# Side-chain replacements in a minibinder against a Chitinimonas tetratricopeptide repeat protein

The target is a tetratricopeptide repeat protein from *Chitinimonas*, possibly a single domain of it.

Target sequence: MGPWPGAAAVGEPLSSDTIRLLTEIGFAAAGRGLMAEAETIFSGLALLRPEAAFPYIGLAITRLNAGQPDEAVRVLERDGLSRCPGNIEIRVFLGLALRLARRGSESDKILLAVLAEAADHDAARLARALLGSP

Starting binder sequence: MKTKEELKKIFKEAKEEGDGSSFFDFMVNAIENIDEELLKKLLKLIKDGNVEEAVEELKKHLK

Structure prediction before any mutation:
Amino acid sequence: MGPWPGAAAVGEPLSSDTIRLLTEIGFAAAGRGLMAEAETIFSGLALLRPEAAFPYIGLAITRLNAGQPDEAVRVLERDGLSRCPGNIEIRVFLGLALRLARRGSESDKILLAVLAEAADHDAARLARALLGSP
Amino acid sequence: MKTKEELKKIFKEAKEEGDGSSFFDFMVNAIENIDEELLKKLLKLIKDGNVEEAVEELKKHLK
Repeated sequence: MGPWPGAAAVGEPLSSDTIRLLTEIGFAAAGRGLMAEAETIFSGLALLRPEAAFPYIGLAITRLNAGQPDEAVRVLERDGLSRCPGNIEIRVFLGLALRLARRGSESDKILLAVLAEAADHDAARLARALLGSP
Repeated sequence: MKTKEELKKIFKEAKEEGDGSSFFDFMVNAIENIDEELLKKLLKLIKDGNVEEAVEELKKHLK
């Protein structure tokens, strides 16, 4: 699924406020597993903000809610970490996706590394919750 | 596989530790603040390329 019509238009930059609100709409769609709709939004946002982490996280959550954890891992590893090397949020969501893909030892390794590097980062809350789950 | 329900549980646990100012809290709040009826309307506008119209409609709903 490609971005919305006109997303690649170079001469019409969207305001930061518009980007923020589009991101809210994208996450609302992702949380409900509306895969085509969320992909439309986050694909466009990735074009407009290629070094931002949130579009790749949104695409991954969409895949998770659609029952495709291996595809979520691929988006975060291949696209997310390529564009945003070392990003703490992406690494935490990669850990989540790995756990849901039944790759728990890989997940634990990544999440423990996040906690060792950035325990005070807000995304570390998710890492702690995942490592504390039975 | 109950991936969606596992995800909801994990997000609830992480949200309870938060103070509402993080990227994770922003994401969870966005999901909760846009109901399904409004979301359908916004998604149709975006699909048709009317992105700024969708954003203006959301602004009216939020405040």

Every structure and outcome below is a computational prediction, untested in the laboratory.

## 1. Positions 4, 21 and 36

Arginine in place of the binder's Lys4, lysine in place of Ser21 and aspartate in place of Glu36 are together predicted to be binding-neutral. Arg4 settles against the target's Arg32 and Asn65, and Asp36 forms a salt bridge with that same arginine, while Lys21 finds no lasting partner. The added contacts bring no net benefit, so the starting design remains the reference.

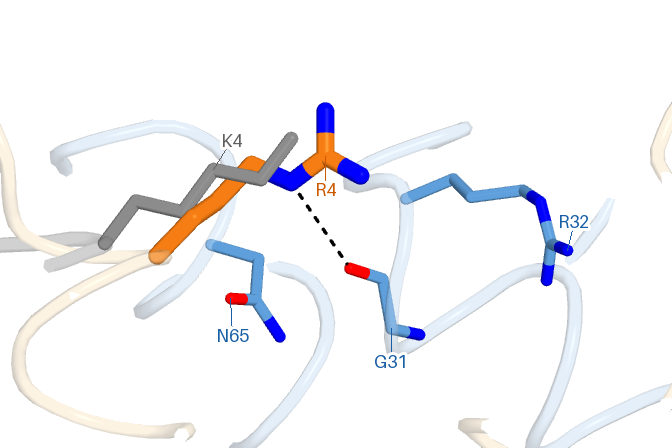
Arginine in place of Lys4 near the target's Gly31, Arg32 and Asn65, with the old side chain gray, the new one orange and target residues blue. These views use one predicted model apiece and draw its polar contacts as dashes; the description keeps to bonds found in a majority of the models.

## 2. Positions 17 and 51

With glutamine in place of Glu17 and isoleucine in place of Val51, modelled binding parallels the reference. Glutamine gives up the salt bridge to the target's Arg128, which suggests that this pairing is dispensable. The larger isoleucine meets the target's Trp4 and Leu22, as valine does. Neither replacement is kept.

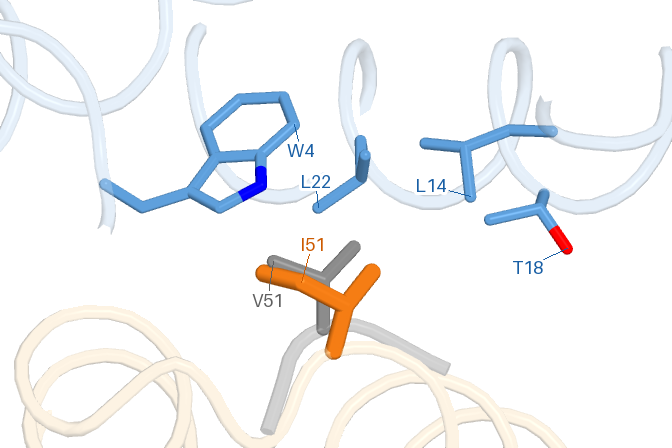
Isoleucine in place of Val51, with the target's Trp4, Leu14, Thr18 and Leu22.

## 3. Positions 6, 34 and 55

The candidate with glycine in place of Glu6, leucine in place of Ile34 and glutamate in place of Val55 is expected to bind far more weakly. It yields no reliable complex, leaving only the old contacts to interpret. Val55 lies against the target's Thr18, Leu21 and Leu22, a largely nonpolar patch where a charge is plausibly costly. Glycine may also loosen the first helix, and leucine may fit differently against the target's Glu24 and Ala28.

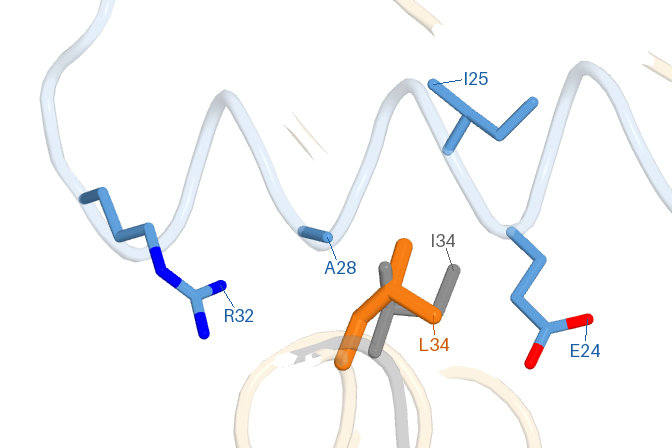
Leucine in place of Ile34, with the target's Glu24, Ile25, Ala28 and Arg32.

## 4. Positions 1, 26 and 27

Leucine in place of Met1, histidine in place of Phe26 and isoleucine in place of Met27 are computed to leave binding about level. In the second helix, histidine trades phenylalanine's broad contact for a hydrogen bond to the target's Glu24. Isoleucine retains the target's Phe27 and Ile61 but loses Phe93, and Leu1 only grazes the surface. The new polar bond may offset the lost packing, and the reference stands.

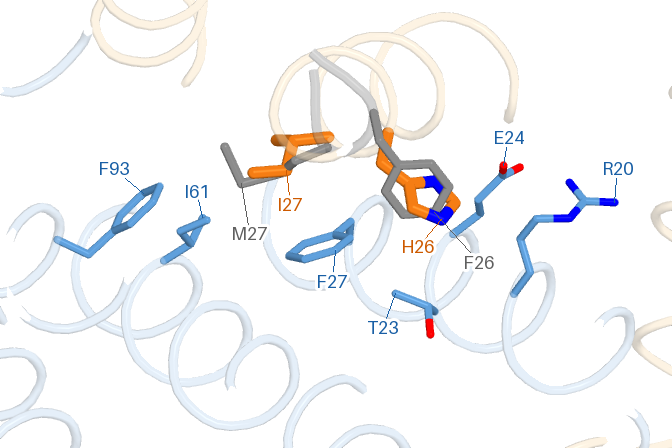
Histidine in place of Phe26 and isoleucine in place of Met27, with target residues including Glu24, Phe27, Ile61 and Phe93.

## 5. Positions 7, 10 and 46

With methionine in place of Leu7, threonine in place of Ile10 and leucine in place of Ile46, predicted binding falls far below the reference. No dependable arrangement emerges. All the original side chains cover hydrophobic target surface: Leu7 at Leu64 and Leu96, Ile10 at Leu130, and Ile46 at Leu22, Ile25 and Ile41. These patches may be sensitive to shape and polarity, although the replacements cannot be separated.

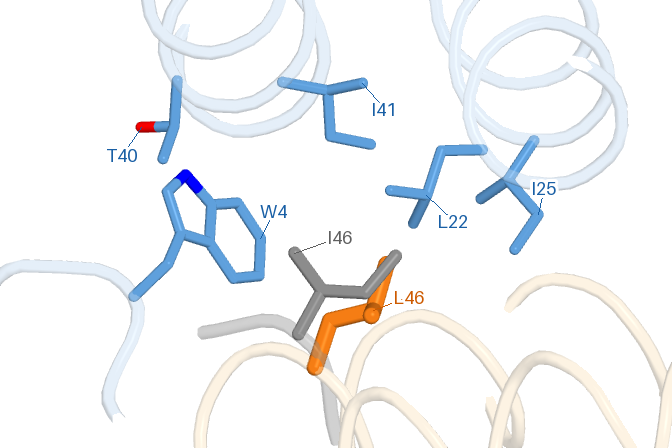
Leucine in place of Ile46, with target residues including Leu22, Ile25 and Ile41.

## 6. Positions 7, 35 and 55

All told, the candidate with glutamate in place of Leu7, tryptophan in place of Asp35 and isoleucine in place of Val55 is predicted to bind much more weakly. Its placement is again uncertain. A carboxylate facing the target's Leu64 and Leu96 is a likely liability, whereas Asp35 has little target contact to lose. Extra bulk at position 55 could also contribute.

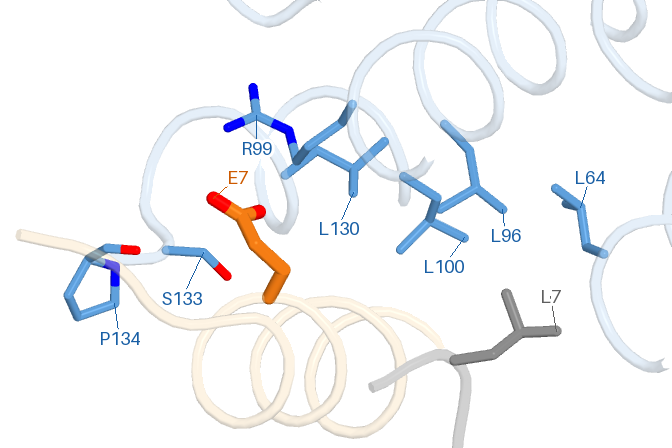
Glutamate in place of Leu7, overlaid on the earlier design's pose, with target residues including Leu64, Leu96 and Leu100.

## 7. Positions 22, 46 and 59

Proline in place of Ser22, lysine in place of Ile46 and glutamate in place of Lys59 amount to a large predicted loss, with no trustworthy complex. Proline cannot make serine's hydrogen bond to the target's Arg125. Lysine brings charge to the patch around the target's Ile25 and Ile41, and glutamate would turn a salt bridge with its Asp17 into repulsion. Any of these may contribute.

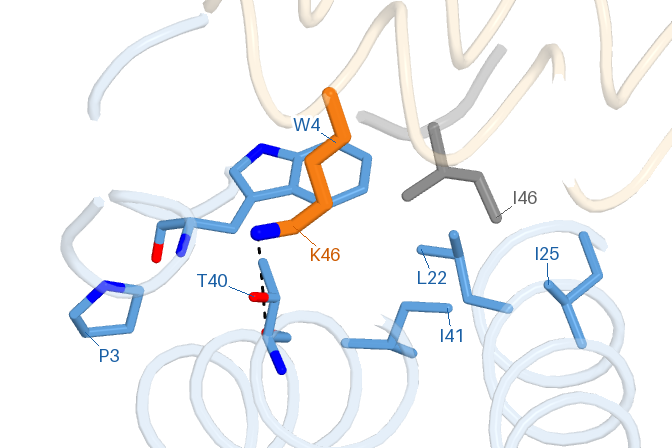
Lysine in place of Ile46, with target residues including Leu22, Ile25 and Ile41.

## 8. Positions 51 and 62

With isoleucine in place of Val51 and lysine in place of Leu62, modelled binding outperforms the reference. Leu62 only brushes the target, whereas lysine lays its chain along the target's Leu21 and forms a salt bridge with Glu24, despite the nearby positive Arg20. Ile51 keeps valine's partners and brings no gain in candidate 2, so lysine is the likelier cause. Both replacements enter the new reference.

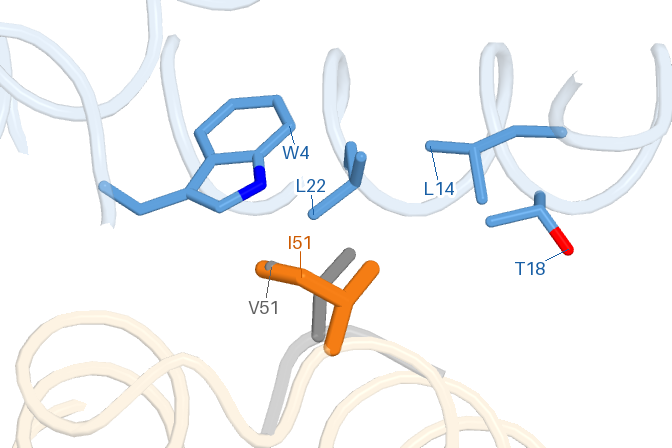
Isoleucine in place of Val51, with the target's Trp4, Leu14, Thr18 and Leu22.

## 9. Positions 4, 22 and 24

The candidate with arginine in place of Lys4, glycine in place of Ser22 and leucine in place of Phe24 is expected to bind more strongly, and becomes the reference. Arg4 hydrogen-bonds to the backbone of the target's Arg32 and Asn65. Glycine surrenders serine's hydrogen bonds to the target's Asp122 and Arg125, while leucine keeps Arg125 but releases Leu126. The binder's Phe23 now reaches the target's Phe93 and makes a backbone hydrogen bond with Asp122. Since arginine brings no gain in candidate 1, the smaller neighbours may help by reseating Phe23, though this is not isolated.

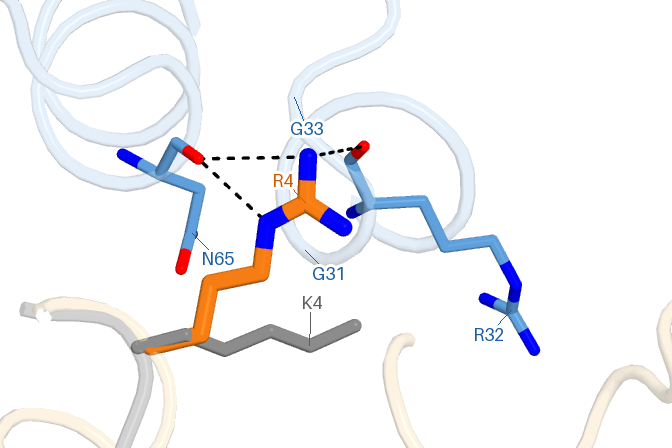
Arginine in place of Lys4, with the target's Gly31, Arg32, Gly33 and Asn65.

## 10. Positions 7 and 40

Asparagine in place of Leu7, with glutamate in place of Lys40, is a large computed loss. Leucine contacts the target's Leu64, Leu96 and Leu100, but the short, polar asparagine holds none of them. Position 40 has no stable target contact in either form. Leu7 therefore appears important, consistent with candidates 5 and 6.

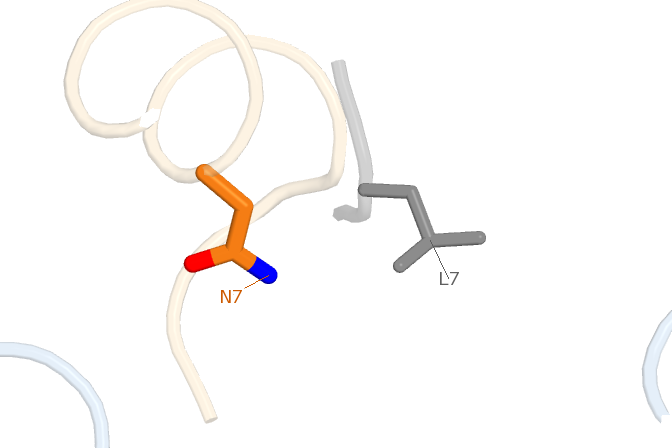
Asparagine in place of Leu7, with the old binder overlaid on the new pose and no target residue near enough to draw.

## 11. Positions 10 and 21

With leucine in place of Ile10 and lysine in place of Ser21, predicted binding underperforms the reference. Leucine extends from the target's Leu130 to Leu96, Leu126 and Ala129, and position 21 stays clear of the interface. However, the binder's Glu13, Phe23 and Glu36 lose the target's Ala129, Phe54 and Arg32, respectively. Broader local contact may come at the expense of fit elsewhere.

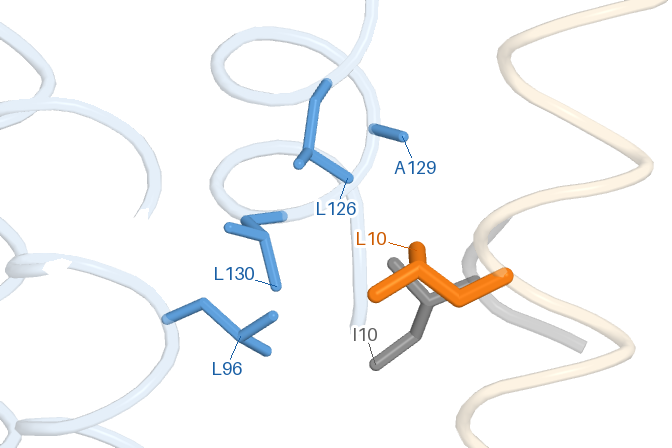
Leucine in place of Ile10, with the target's Leu96, Leu126, Ala129 and Leu130.

## 12. Positions 22 and 46

The candidate with proline in place of Gly22 and leucine in place of Ile46 is modelled as binding more weakly. Proline rests against the target's Asp122, and leucine keeps isoleucine's partners, so the direct contacts explain little. Elsewhere, the binder's Phe11 loses the target's Leu126, and Ala14 loses its backbone hydrogen bond to the target's Arg125. A stiffer loop might be shifting the first helix.

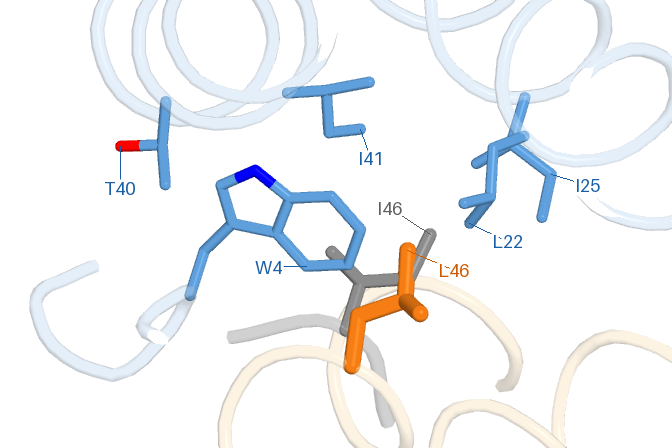
Leucine in place of Ile46, with target residues including Leu22, Ile25 and Ile41.

## 13. Positions 11 and 59

Valine in place of Phe11 and leucine in place of Lys59 make a predicted loss for binding. The aromatic ring spans the target's Phe93, Leu96 and Leu126, while valine scarcely reaches the last of these. Leu59 preserves contact with the target's Leu21 but cannot pair with its Asp17. The emptied hydrophobic site and the missing salt bridge are both plausible causes.

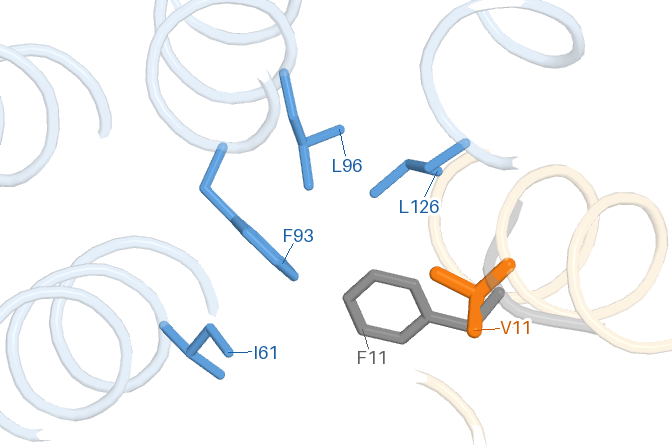
Valine in place of Phe11, with the target's Ile61, Phe93, Leu96 and Leu126.

## 14. Positions 10, 36 and 42

With leucine in place of Ile10, aspartate in place of Glu36 and serine in place of Leu42, computed binding falls short of the reference. Asp36 maintains the salt bridge to the target's Arg32, and Ser42 still meets its Ile25, though with less nonpolar surface. The binder's Lys59 loses its salt bridge. As in candidate 11, Leu10 spreads its contacts while the binder's Glu13 loses the target's Ala129, casting suspicion on the shared leucine.

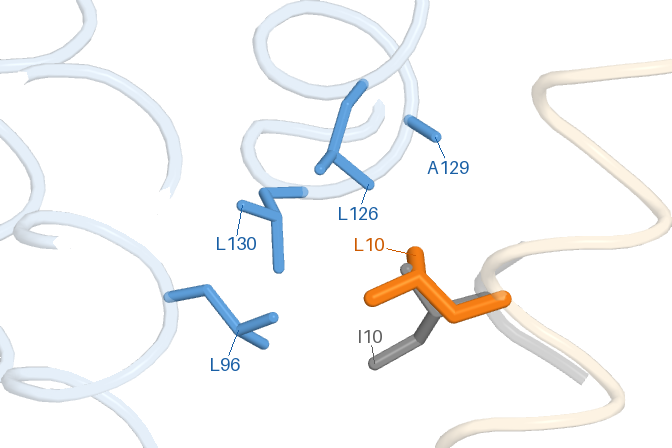
Leucine in place of Ile10, with the target's Leu96, Leu126, Ala129 and Leu130.

## 15. Positions 24, 58 and 59

The candidate with histidine in place of Leu24, isoleucine in place of Leu58 and proline in place of Lys59 is expected to bind far more weakly. No credible complex results. Proline removes the charge that pairs with the target's Asp17 and probably distorts the fourth helix, where Leu58 meets the target's Leu21 and Ile25. The effect of histidine beside the target's Arg125 remains unknown.

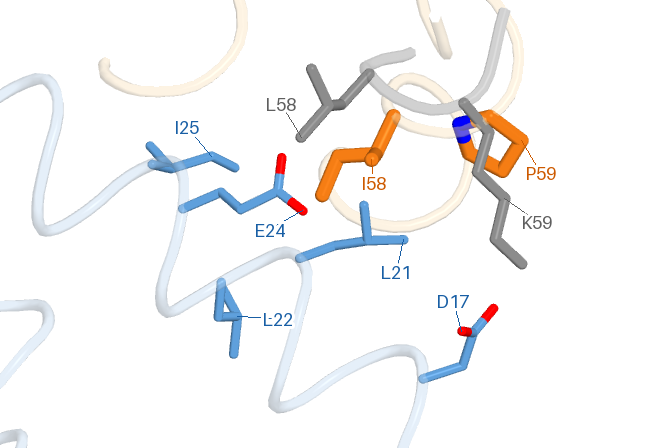
Isoleucine in place of Leu58 and proline in place of Lys59, overlaid on the earlier design's pose, with target residues including Asp17, Leu21 and Ile25.

## 16. Positions 4, 17 and 36

Proline in place of Arg4, glutamine in place of Glu17 and aspartate in place of Glu36 are predicted to be binding-neutral, and are not adopted. Proline abandons the hydrogen bonds to the target's backbone, and glutamine the salt bridge to its Arg128, while aspartate still pairs with its Arg32. The lost bonds thus seem to matter little. Proline may be tolerated here because it sits near the start of a helix.

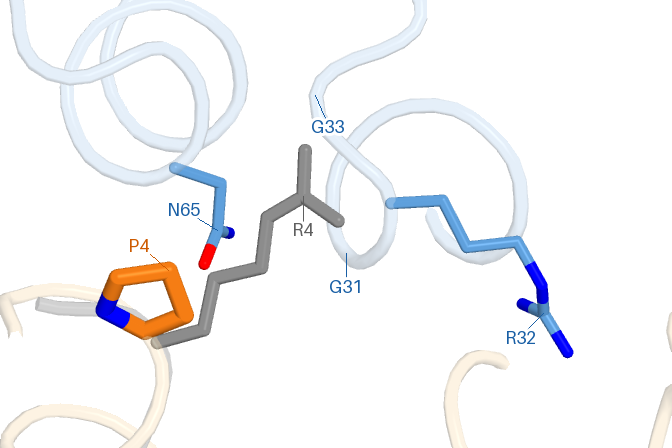
Proline in place of Arg4, with the target's Gly31, Arg32, Gly33 and Asn65.

## The resulting design

Candidate 9 is the best overall, carrying Arg4, Gly22, Leu24, Ile51 and Lys62. Its modelled interface is confident, and its predicted binding far exceeds that of the starting design.

Final sequence: MKTREELKKIFKEAKEEGDGSGFLDFMVNAIENIDEELLKKLLKLIKDGNIEEAVEELKKHKK

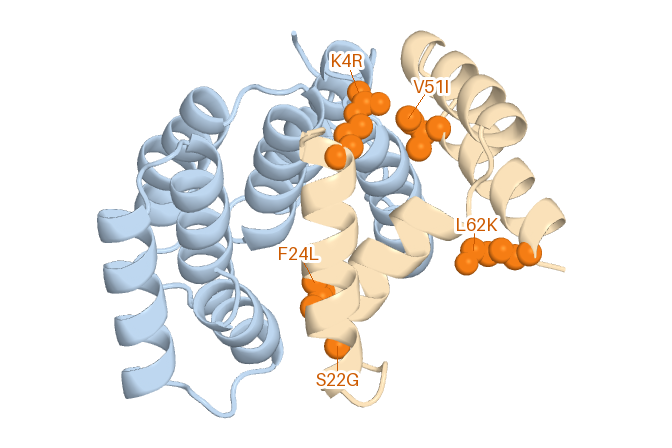
The final complex, with the target pale blue, the binder pale orange and side chains that differ from the start as orange spheres.

## What the predictions favor

The predictions favor close coverage of the target's hydrophobic surfaces. The binder's first helix supplies Leu7, Ile10 and the aromatic Phe11 to the leucine-rich face around the target's Leu96, with leucine at position 7 the best-supported preference. The binder's Phe23, never varied, contacts the target's Phe27, Phe54, Ile57 and Phe93. Nonpolar side chains at binder positions 46, 51, 55 and 58 cover the region around the target's Leu21, Leu22 and Ile25.

Alongside this core, the predictions favor lysines at binder positions 59 and 62, facing the target's Asp17 and Glu24, and glycine and leucine at 22 and 24, although all are tested only in combination. Binder positions 4, 17 and 36 appear permissive.

The changes to avoid, on the same predictions, are polar or charged side chains on the hydrophobic patches, a small residue at binder position 11, and proline at 22 or 59. Even leucine in place of Ile10 or Ile46 appears only in candidates with weaker predicted binding, so shape seems to matter as well as hydrophobicity.